# Fitting a minibinder to a Bacillaceae tail assembly chaperone

The surface covered by the binder was mostly helical, with one stretch of loop. It offered phenylalanine, leucine and methionine side chains alongside acidic and other polar groups. The target was a tail assembly chaperone from Bacillaceae, and the binder was a 63-residue chain of two helices joined by a loop.

Target sequence: MVVINLDRPRILRFGHKALKLMTTLTGKDFNNFEIDNANFEDLEKIMYCGLLYDAKENNETLKLEDMEDLLDEADTYTEIMEKMQLALDAAFGQMAADQKNLQRIVDQKKKK

Starting binder: QRHLFLERRRKEFKRFLKRFKRFIKRIKKNSGGGKPSRAELKALFKLFLQLVKAFIKIFKASQ

Predicted starting complex, target first:
Amino acid sequence: MVVINLDRPRILRFGHKALKLMTTLTGKDFNNFEIDNANFEDLEKIMYCGLLYDAKENNETLKLEDMEDLLDEADTYTEIMEKMQLALDAAFGQMAADQKNLQRIVDQKKKK
Amino acid sequence: QRHLFLERRRKEFKRFLKRFKRFIKRIKKNSGGGKPSRAELKALFKLFLQLVKAFIKIFKASQ
Repeated sequence: MVVINLDRPRILRFGHKALKLMTTLTGKDFNNFEIDNANFEDLEKIMYCGLLYDAKENNETLKLEDMEDLLDEADTYTEIMEKMQLALDAAFGQMAADQKNLQRIVDQKKKK
Repeated sequence: QRHLFLERRRKEFKRFLKRFKRFIKRIKKNSGGGKPSRAELKALFKLFLQLVKAFIKIFKASQ
């Protein structure tokens, strides 16, 4: 469980719903890959997706427009990006585990 | 084929993950607290966006 300290400790998690939203918010724009024009909007979009789980668990309505002020509560941008990397690595591991479990289920359905 | 394409994308993600972790460690060592210069911050952000893009490719391929 990855926790980031903002206005309070918040869970940063990329579950299936967060990943689908992240694809929608970043997929079309990321095809151009405009790094030189990066003004942290993409960071805000990615963090928004990762914090929606915590917001829902705490009965909060988190909006994308809130992200600038919310991320200003972090100690450093390095910490933000390090926590995001940890959460993405955790989601990567979970996705690999889920795929292996599905493969075992498929293999177990073989005819006897 | 399909497994090979997905495995290649997973390796790409792992490469970007390793490069990102190394860059953060270097920033923390040089900066004495993890506060990068403006140029370092831009480079770190570029690596991060590459990492996210590589991850999204895996997610899309697994759908």

All structures and binding outcomes here were computed predictions, and none was measured. Each variant was made from the running best, initially the starting binder, and compared with it.

## Q63F

The binder's last residue, Q63, only grazed target H16. Q63F was predicted to make a looser binder than the running best, and it was dropped. The phenylalanine found no lasting partner, suggesting that the chain end offered no site for a hydrophobic ring, although the contacts did not explain the decline.

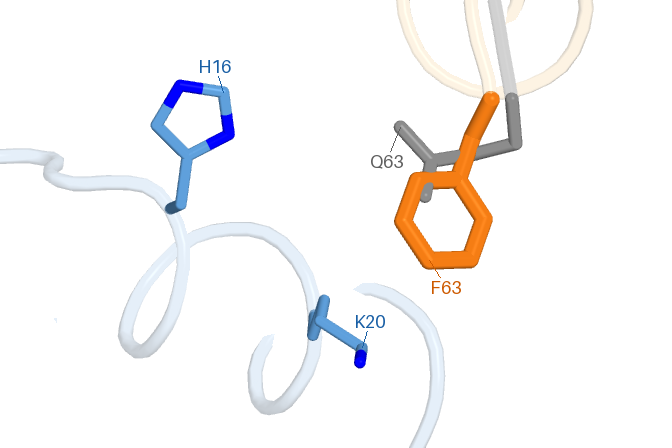
Q63F near target H16 and K20, with the old side chain gray, the new one orange and the target's residues blue. Throughout, dashed lines are the polar contacts of just the one model drawn; only those that persist from model to model count as bonds in the text.

## L6S and L51F

L6, in helix 1, brushed target Q99, while L51, in helix 2, lay against target Q85. The predicted change in binding was a large decrease, and the pair was discarded. The complex could not be modelled reliably, so there were no new contacts to interpret. The ring may have crowded the interface, or serine may have weakened helix 1.

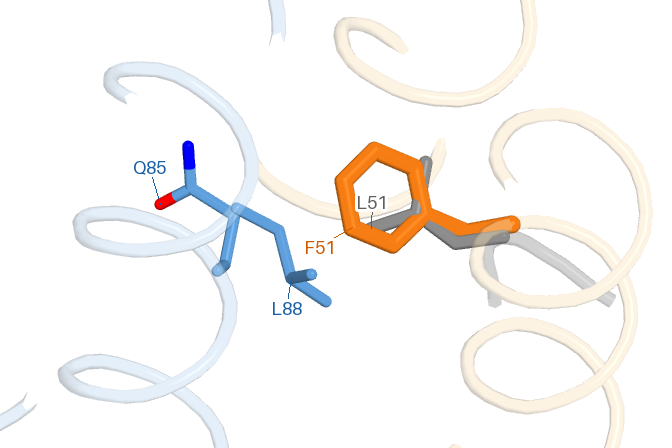
L51F with target Q85 and L88.

## L44F and K53V

In helix 2, L44 rested on target T78 and M81, and K53 on target F30. This variant was predicted to bind worse than the running best and was not kept. F44 met target M81 and M84, and V53 touched target F33. Binder F20 and F45 both lost target M81, so the bulky ring may have displaced its neighbors, though the valine could also have contributed.

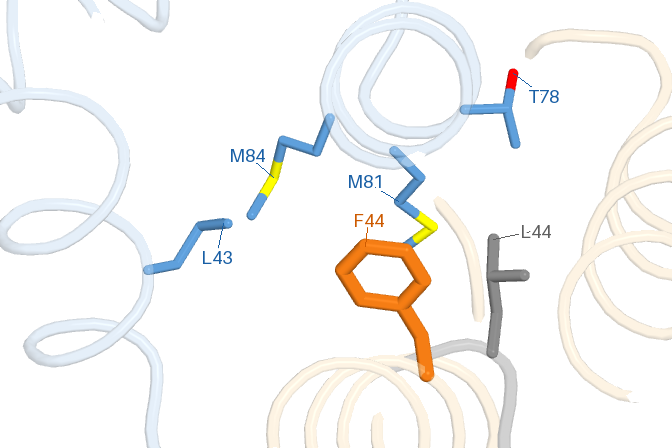
L44F among target L43, T78, M81 and M84.

## L6K, F48L and K60Y

L6 lightly touched target Q99, F48 in helix 2 contacted target I46 and M84, and K60 lay on target T23. With these substitutions in place, predicted binding was weaker, and the running best stood.

K6 remained peripheral, L48 met target M81, M84 and Q85, and Y60 hydrogen-bonded to target T23 and touched F30. Binder L41 lost target F40 and Y77, and binder V52 lost target F30. Those losses may have outweighed the new bond, but no single substitution could be blamed.

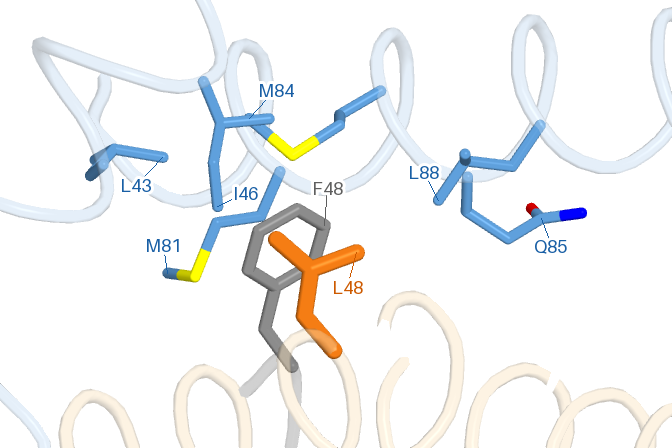
F48L with target L43, I46, M81, M84, Q85 and L88.

## F13Y

F13, in helix 1, leaned on target F92. When F13Y was modelled, the complex was stabilized, and this variant became the running best.

Y13 kept F92, reached target L88 and hydrogen-bonded to target D89. Tyrosine plausibly suited this boundary because its ring covered hydrophobic surface while its hydroxyl paired with a carboxylate. The predicted gain came even though binder L17 lost contact with D89 and binder K21 lost its salt bridge to it.

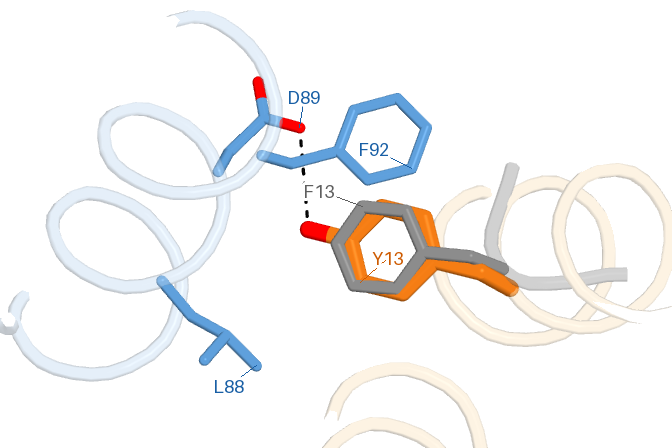
F13Y beside target L88, D89 and F92.

## K53E and I58H

K53 lay against target F30 and hydrogen-bonded to its backbone, while I58, late in helix 2, covered target F92 and M95. The pair was predicted to loosen binding and was set aside. E53 kept the contact but not the bond, H58 touched only F92, and binder Y13 lost target L88. A polar histidine may have been a poor match for the hydrophobic patch that isoleucine had covered.

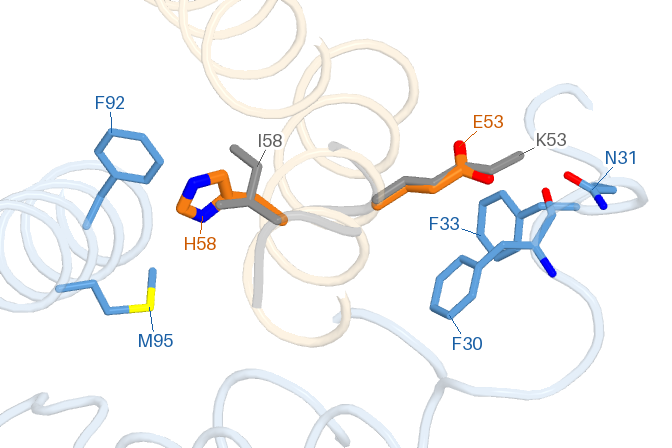
K53E and I58H with target F30, N31, F33, F92 and M95.

## L44M and K53E

L44 now contacted target M81, and K53 still held its bond to the backbone of target F30. Predicted binding showed essentially no change, so neither substitution was adopted. Flexible M44 reached target T78 as well as M81, and E53 again lost the bond. This pointed to I58H as the likelier cause of the previous decline, unless methionine had masked a cost of K53E.

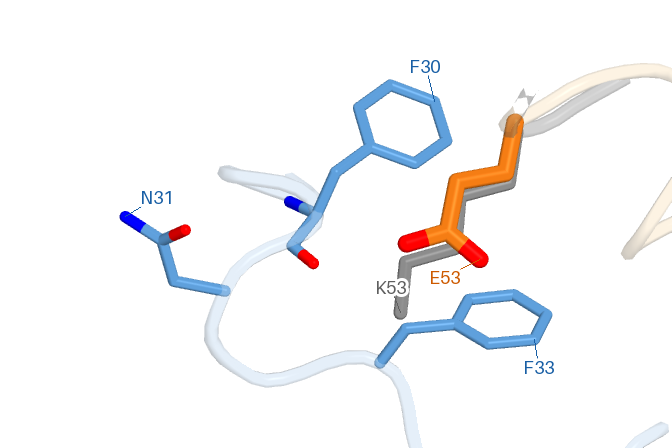
K53E near target F30, N31 and F33.

## I24M, K35A and L44I

I24, in helix 1, touched target E82, loop residue K35 skimmed target T76, and L44 sat on target M81. This variant was expected to bind about as well as the running best, which was retained. M24 added target T78, A35 had no stable partner, and I44 kept M81. Position 44 thus seemed to accept several aliphatic side chains.

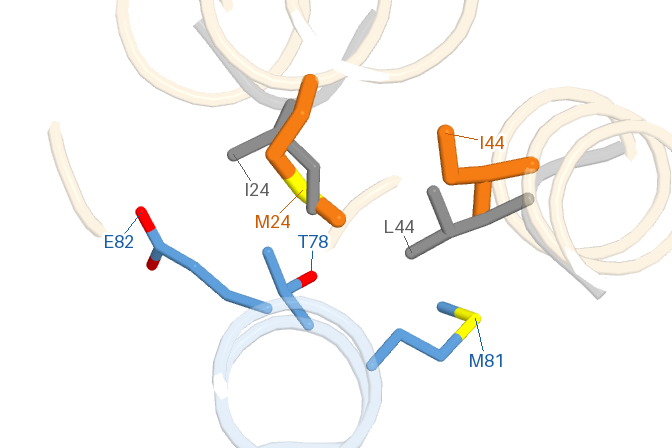
I24M and L44I with target T78, M81 and E82.

## Y13F and F48L

Y13 contacted target L88 and F92 and bonded to D89, while F48 spanned target L43, I46, M81 and M84. With both replaced, computed binding was about the same, and the running best stayed.

F13 kept the hydrophobic contacts without the bond, binder L17 regained target D89, and L48 retained only M81 and M84. Since tyrosine alone had helped earlier, F48L may have offset its removal, but the contacts did not show how.

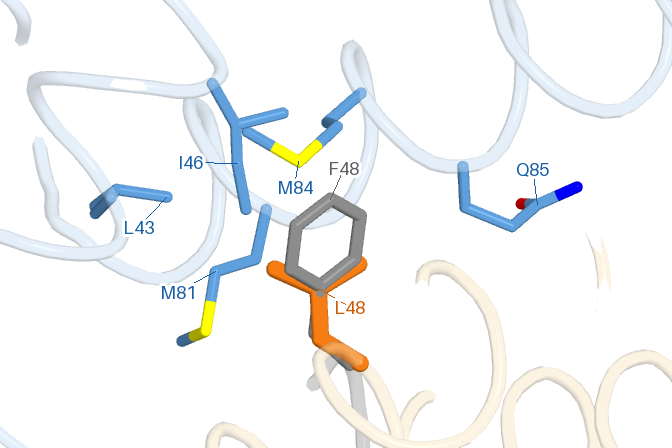
F48L with target L43, I46, M81, M84 and Q85.

## K35E and I56L

K35 was only just in reach of target T76, and I56, in helix 2, lay on target M22 and T23. The modelled complex was stabilized, and both substitutions were carried forward.

E35 settled against T76 and hydrogen-bonded to the backbone of target Y77, while binder G34 lost its bond to target T78. L56 kept M22 and traded T23 for target F30. Either the new loop bond or leucine's fit against a more hydrophobic partner could have been responsible.

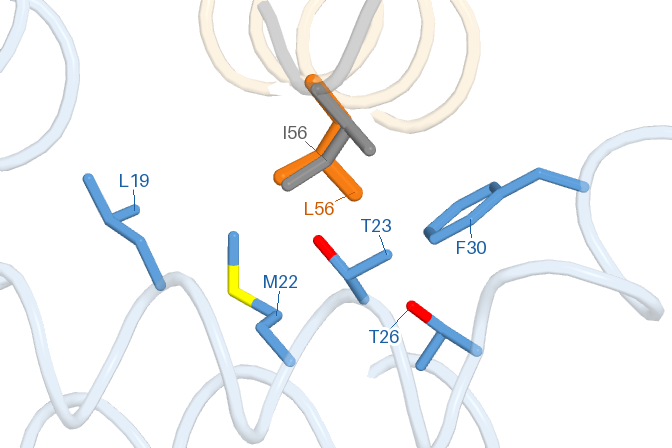
I56L among target L19, M22, T23, T26 and F30.

## F20Y and E35A

F20, in helix 1, rested on target M81 and Q85, and E35 engaged target T76 and Y77. The pair was predicted to make the binder neither tighter nor looser, and it was not retained. Y20 kept its partners and added a hydrogen bond to the backbone of M81, whereas A35 lost hold of the target. The gain and loss may have cancelled, or neither bond mattered much.

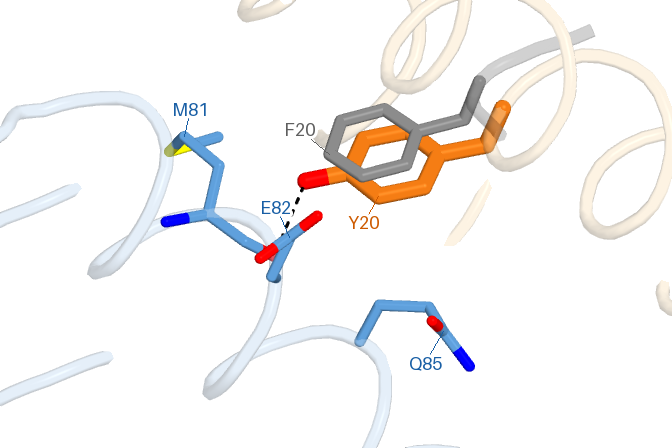
F20Y beside target M81, E82 and Q85.

## R10F and V52A

R10, in helix 1, contacted target F92, and V52, in helix 2, contacted target I46. The predicted change in binding was an increase, giving a new running best.

F10 spread across target F92, A96 and Q99, and binder L6 came to rest on Q99. A52 only grazed target F30 and L88. An aromatic ring plausibly covered this largely nonpolar patch better than arginine, though alanine might also have helped by making room.

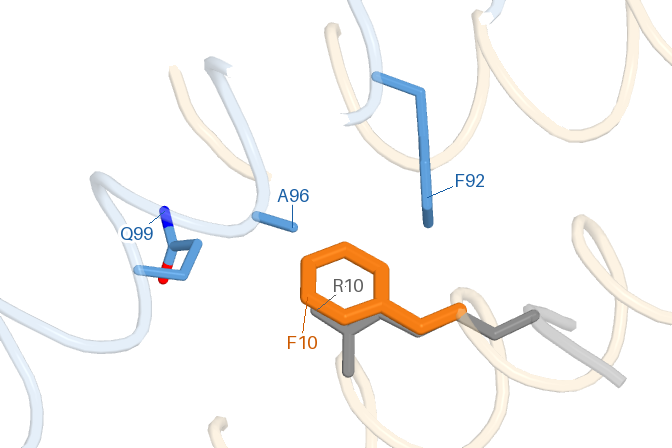
R10F with target F92, A96 and Q99.

## L17I and L41F

L17, in helix 1, touched target Q85, and L41, early in helix 2, touched target Y77. This variant was predicted to bind worse than the running best and was dropped. I17 added target D89 and F41 added target F40 and L43, while binder K14 lost target F92. The broader contact did not explain the result. Isoleucine's lower helix propensity or crowding by the ring might have contributed.

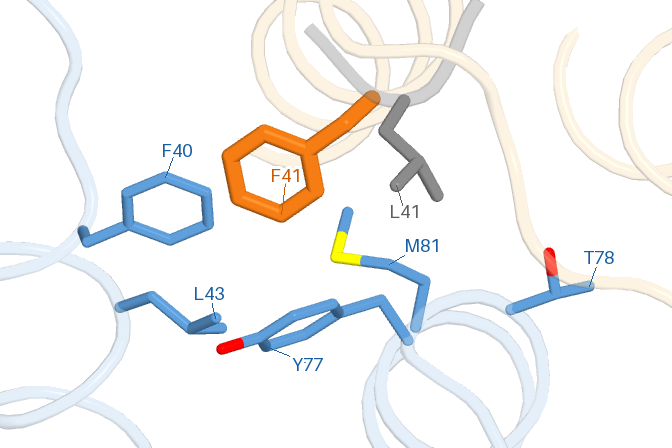
L41F among target F40, L43, Y77, T78 and M81.

## F45M, F48L and F55V

These phenylalanines lined helix 2. F45 contacted target A38, D42, L43 and M81; F48 contacted target I46, M84, Q85 and L88; and F55 contacted target L19, L88, A91, F92 and M95. With all three replaced, predicted binding was stronger, and the variant became the running best.

M45 lay along target A38, N39, F40 and M81, L48 met target M81, M84 and Q85, and V55 touched only target L88. Binder A52 now rested on L88, and binder Y13 gained a bond to the backbone of target D89. Smaller side chains may have let the helices seat better. The credit belonged to the set, since F48L had also appeared in variants that brought no gain.

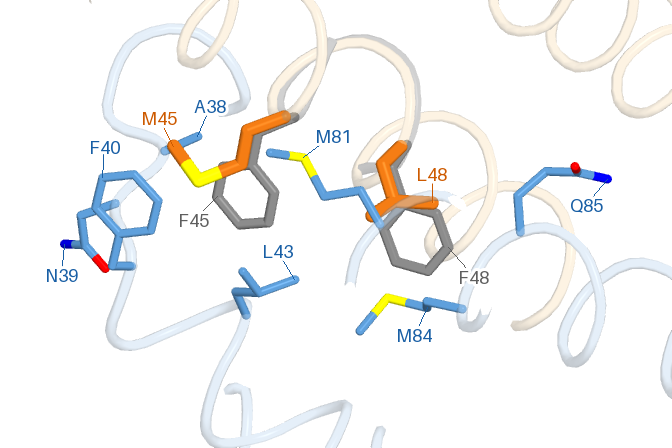
F45M and F48L with target A38, N39, F40, L43, M81, M84 and Q85.

## Y13M and I24V

Y13 bonded to both the side chain and backbone of target D89 and leaned on F92, while I24 touched target T78 and E82. In the model, these substitutions greatly destabilized the complex, and they were discarded.

M13 kept only F92 and V24 only E82. Binder L6 lost target Q99, and binder A52 lost target L88. Phenylalanine at 13 had been tolerated alongside F48L, so losing the ring as well as the hydroxyl may have been the problem, though I24V could have shared the cost.

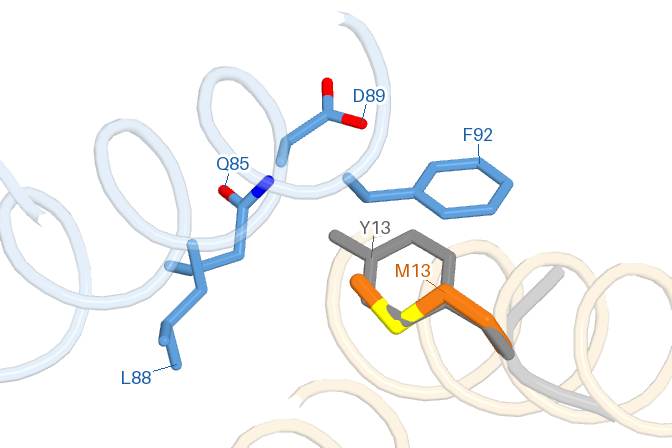
Y13M with target Q85, L88, D89 and F92.

## K21M

K21, in helix 1, by now made only glancing contact with target Q85. K21M left predicted binding neither tighter nor looser, and lysine was kept. Methionine touched Q85 just as lightly, suggesting that the charge here mattered little once the salt bridge to target D89 had gone.

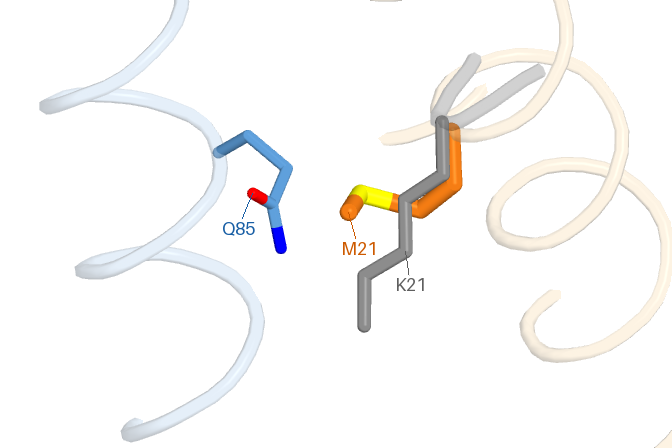
K21M near target Q85.

## H3E, K25N and K57Q

In helix 1, H3 lay on target Q103 and K25 had no consistent partner; in helix 2, K57 touched target F30. The predicted change in binding was negligible, and the running best stood. E3 only brushed Q103, N25 remained unengaged, and Q57 skimmed target N31. These positions appeared peripheral enough to accept other polar residues.

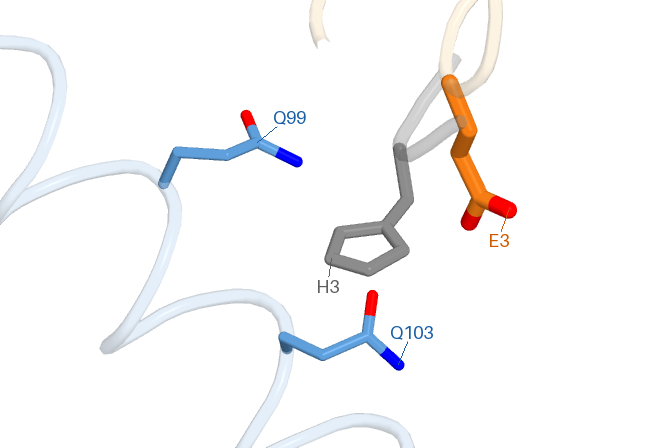
H3E near target Q99 and Q103.

## The resulting design

The overall best was the variant that introduced F45M, F48L and F55V, and it also carried R10F, F13Y, K35E, V52A and I56L. It was predicted to bind far better than the starting binder, with a confidently modelled interface.

Final binder: QRHLFLERRFKEYKRFLKRFKRFIKRIKKNSGGGEPSRAELKALMKLLLQLAKAVLKIFKASQ

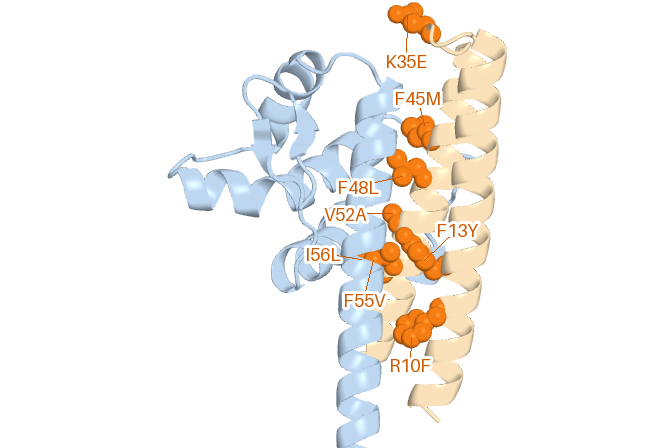
The final complex, with the target pale blue, the binder pale orange and the side chains that differ from the start as orange spheres.

## What this target wants from a binder

On helix 1, the predictions favored aromatic side chains against target F92: phenylalanine at binder position 10 and tyrosine at 13, whose hydroxyl could reach target D89. F13Y was the only gain traced to a single substitution. Binder L17, F20 and I24 covered the stretch from target T78 to Q85, and binder K28 paired with target E82.

On helix 2, the predictions favored small or medium nonpolar side chains. Binder L44, M45 and L48 gathered around target M81, and binder A52 and V55 met target L88. Binder L56, I58 and F59 covered the patch formed by target L19, M22, F30, F92 and M95. Binder positions 3, 21, 25 and 57 appeared tolerant, and the value of glutamate at 35 remained uncertain.

The predictions argued against phenylalanine at binder position 63. More tentatively, because these came with other substitutions, they disfavored phenylalanine at 41, 44 or 51, histidine at 58 and methionine at 13. Added bulk was no reliable route to tighter predicted binding, and the fit of the whole helix seemed to matter more than the reach of any one side chain.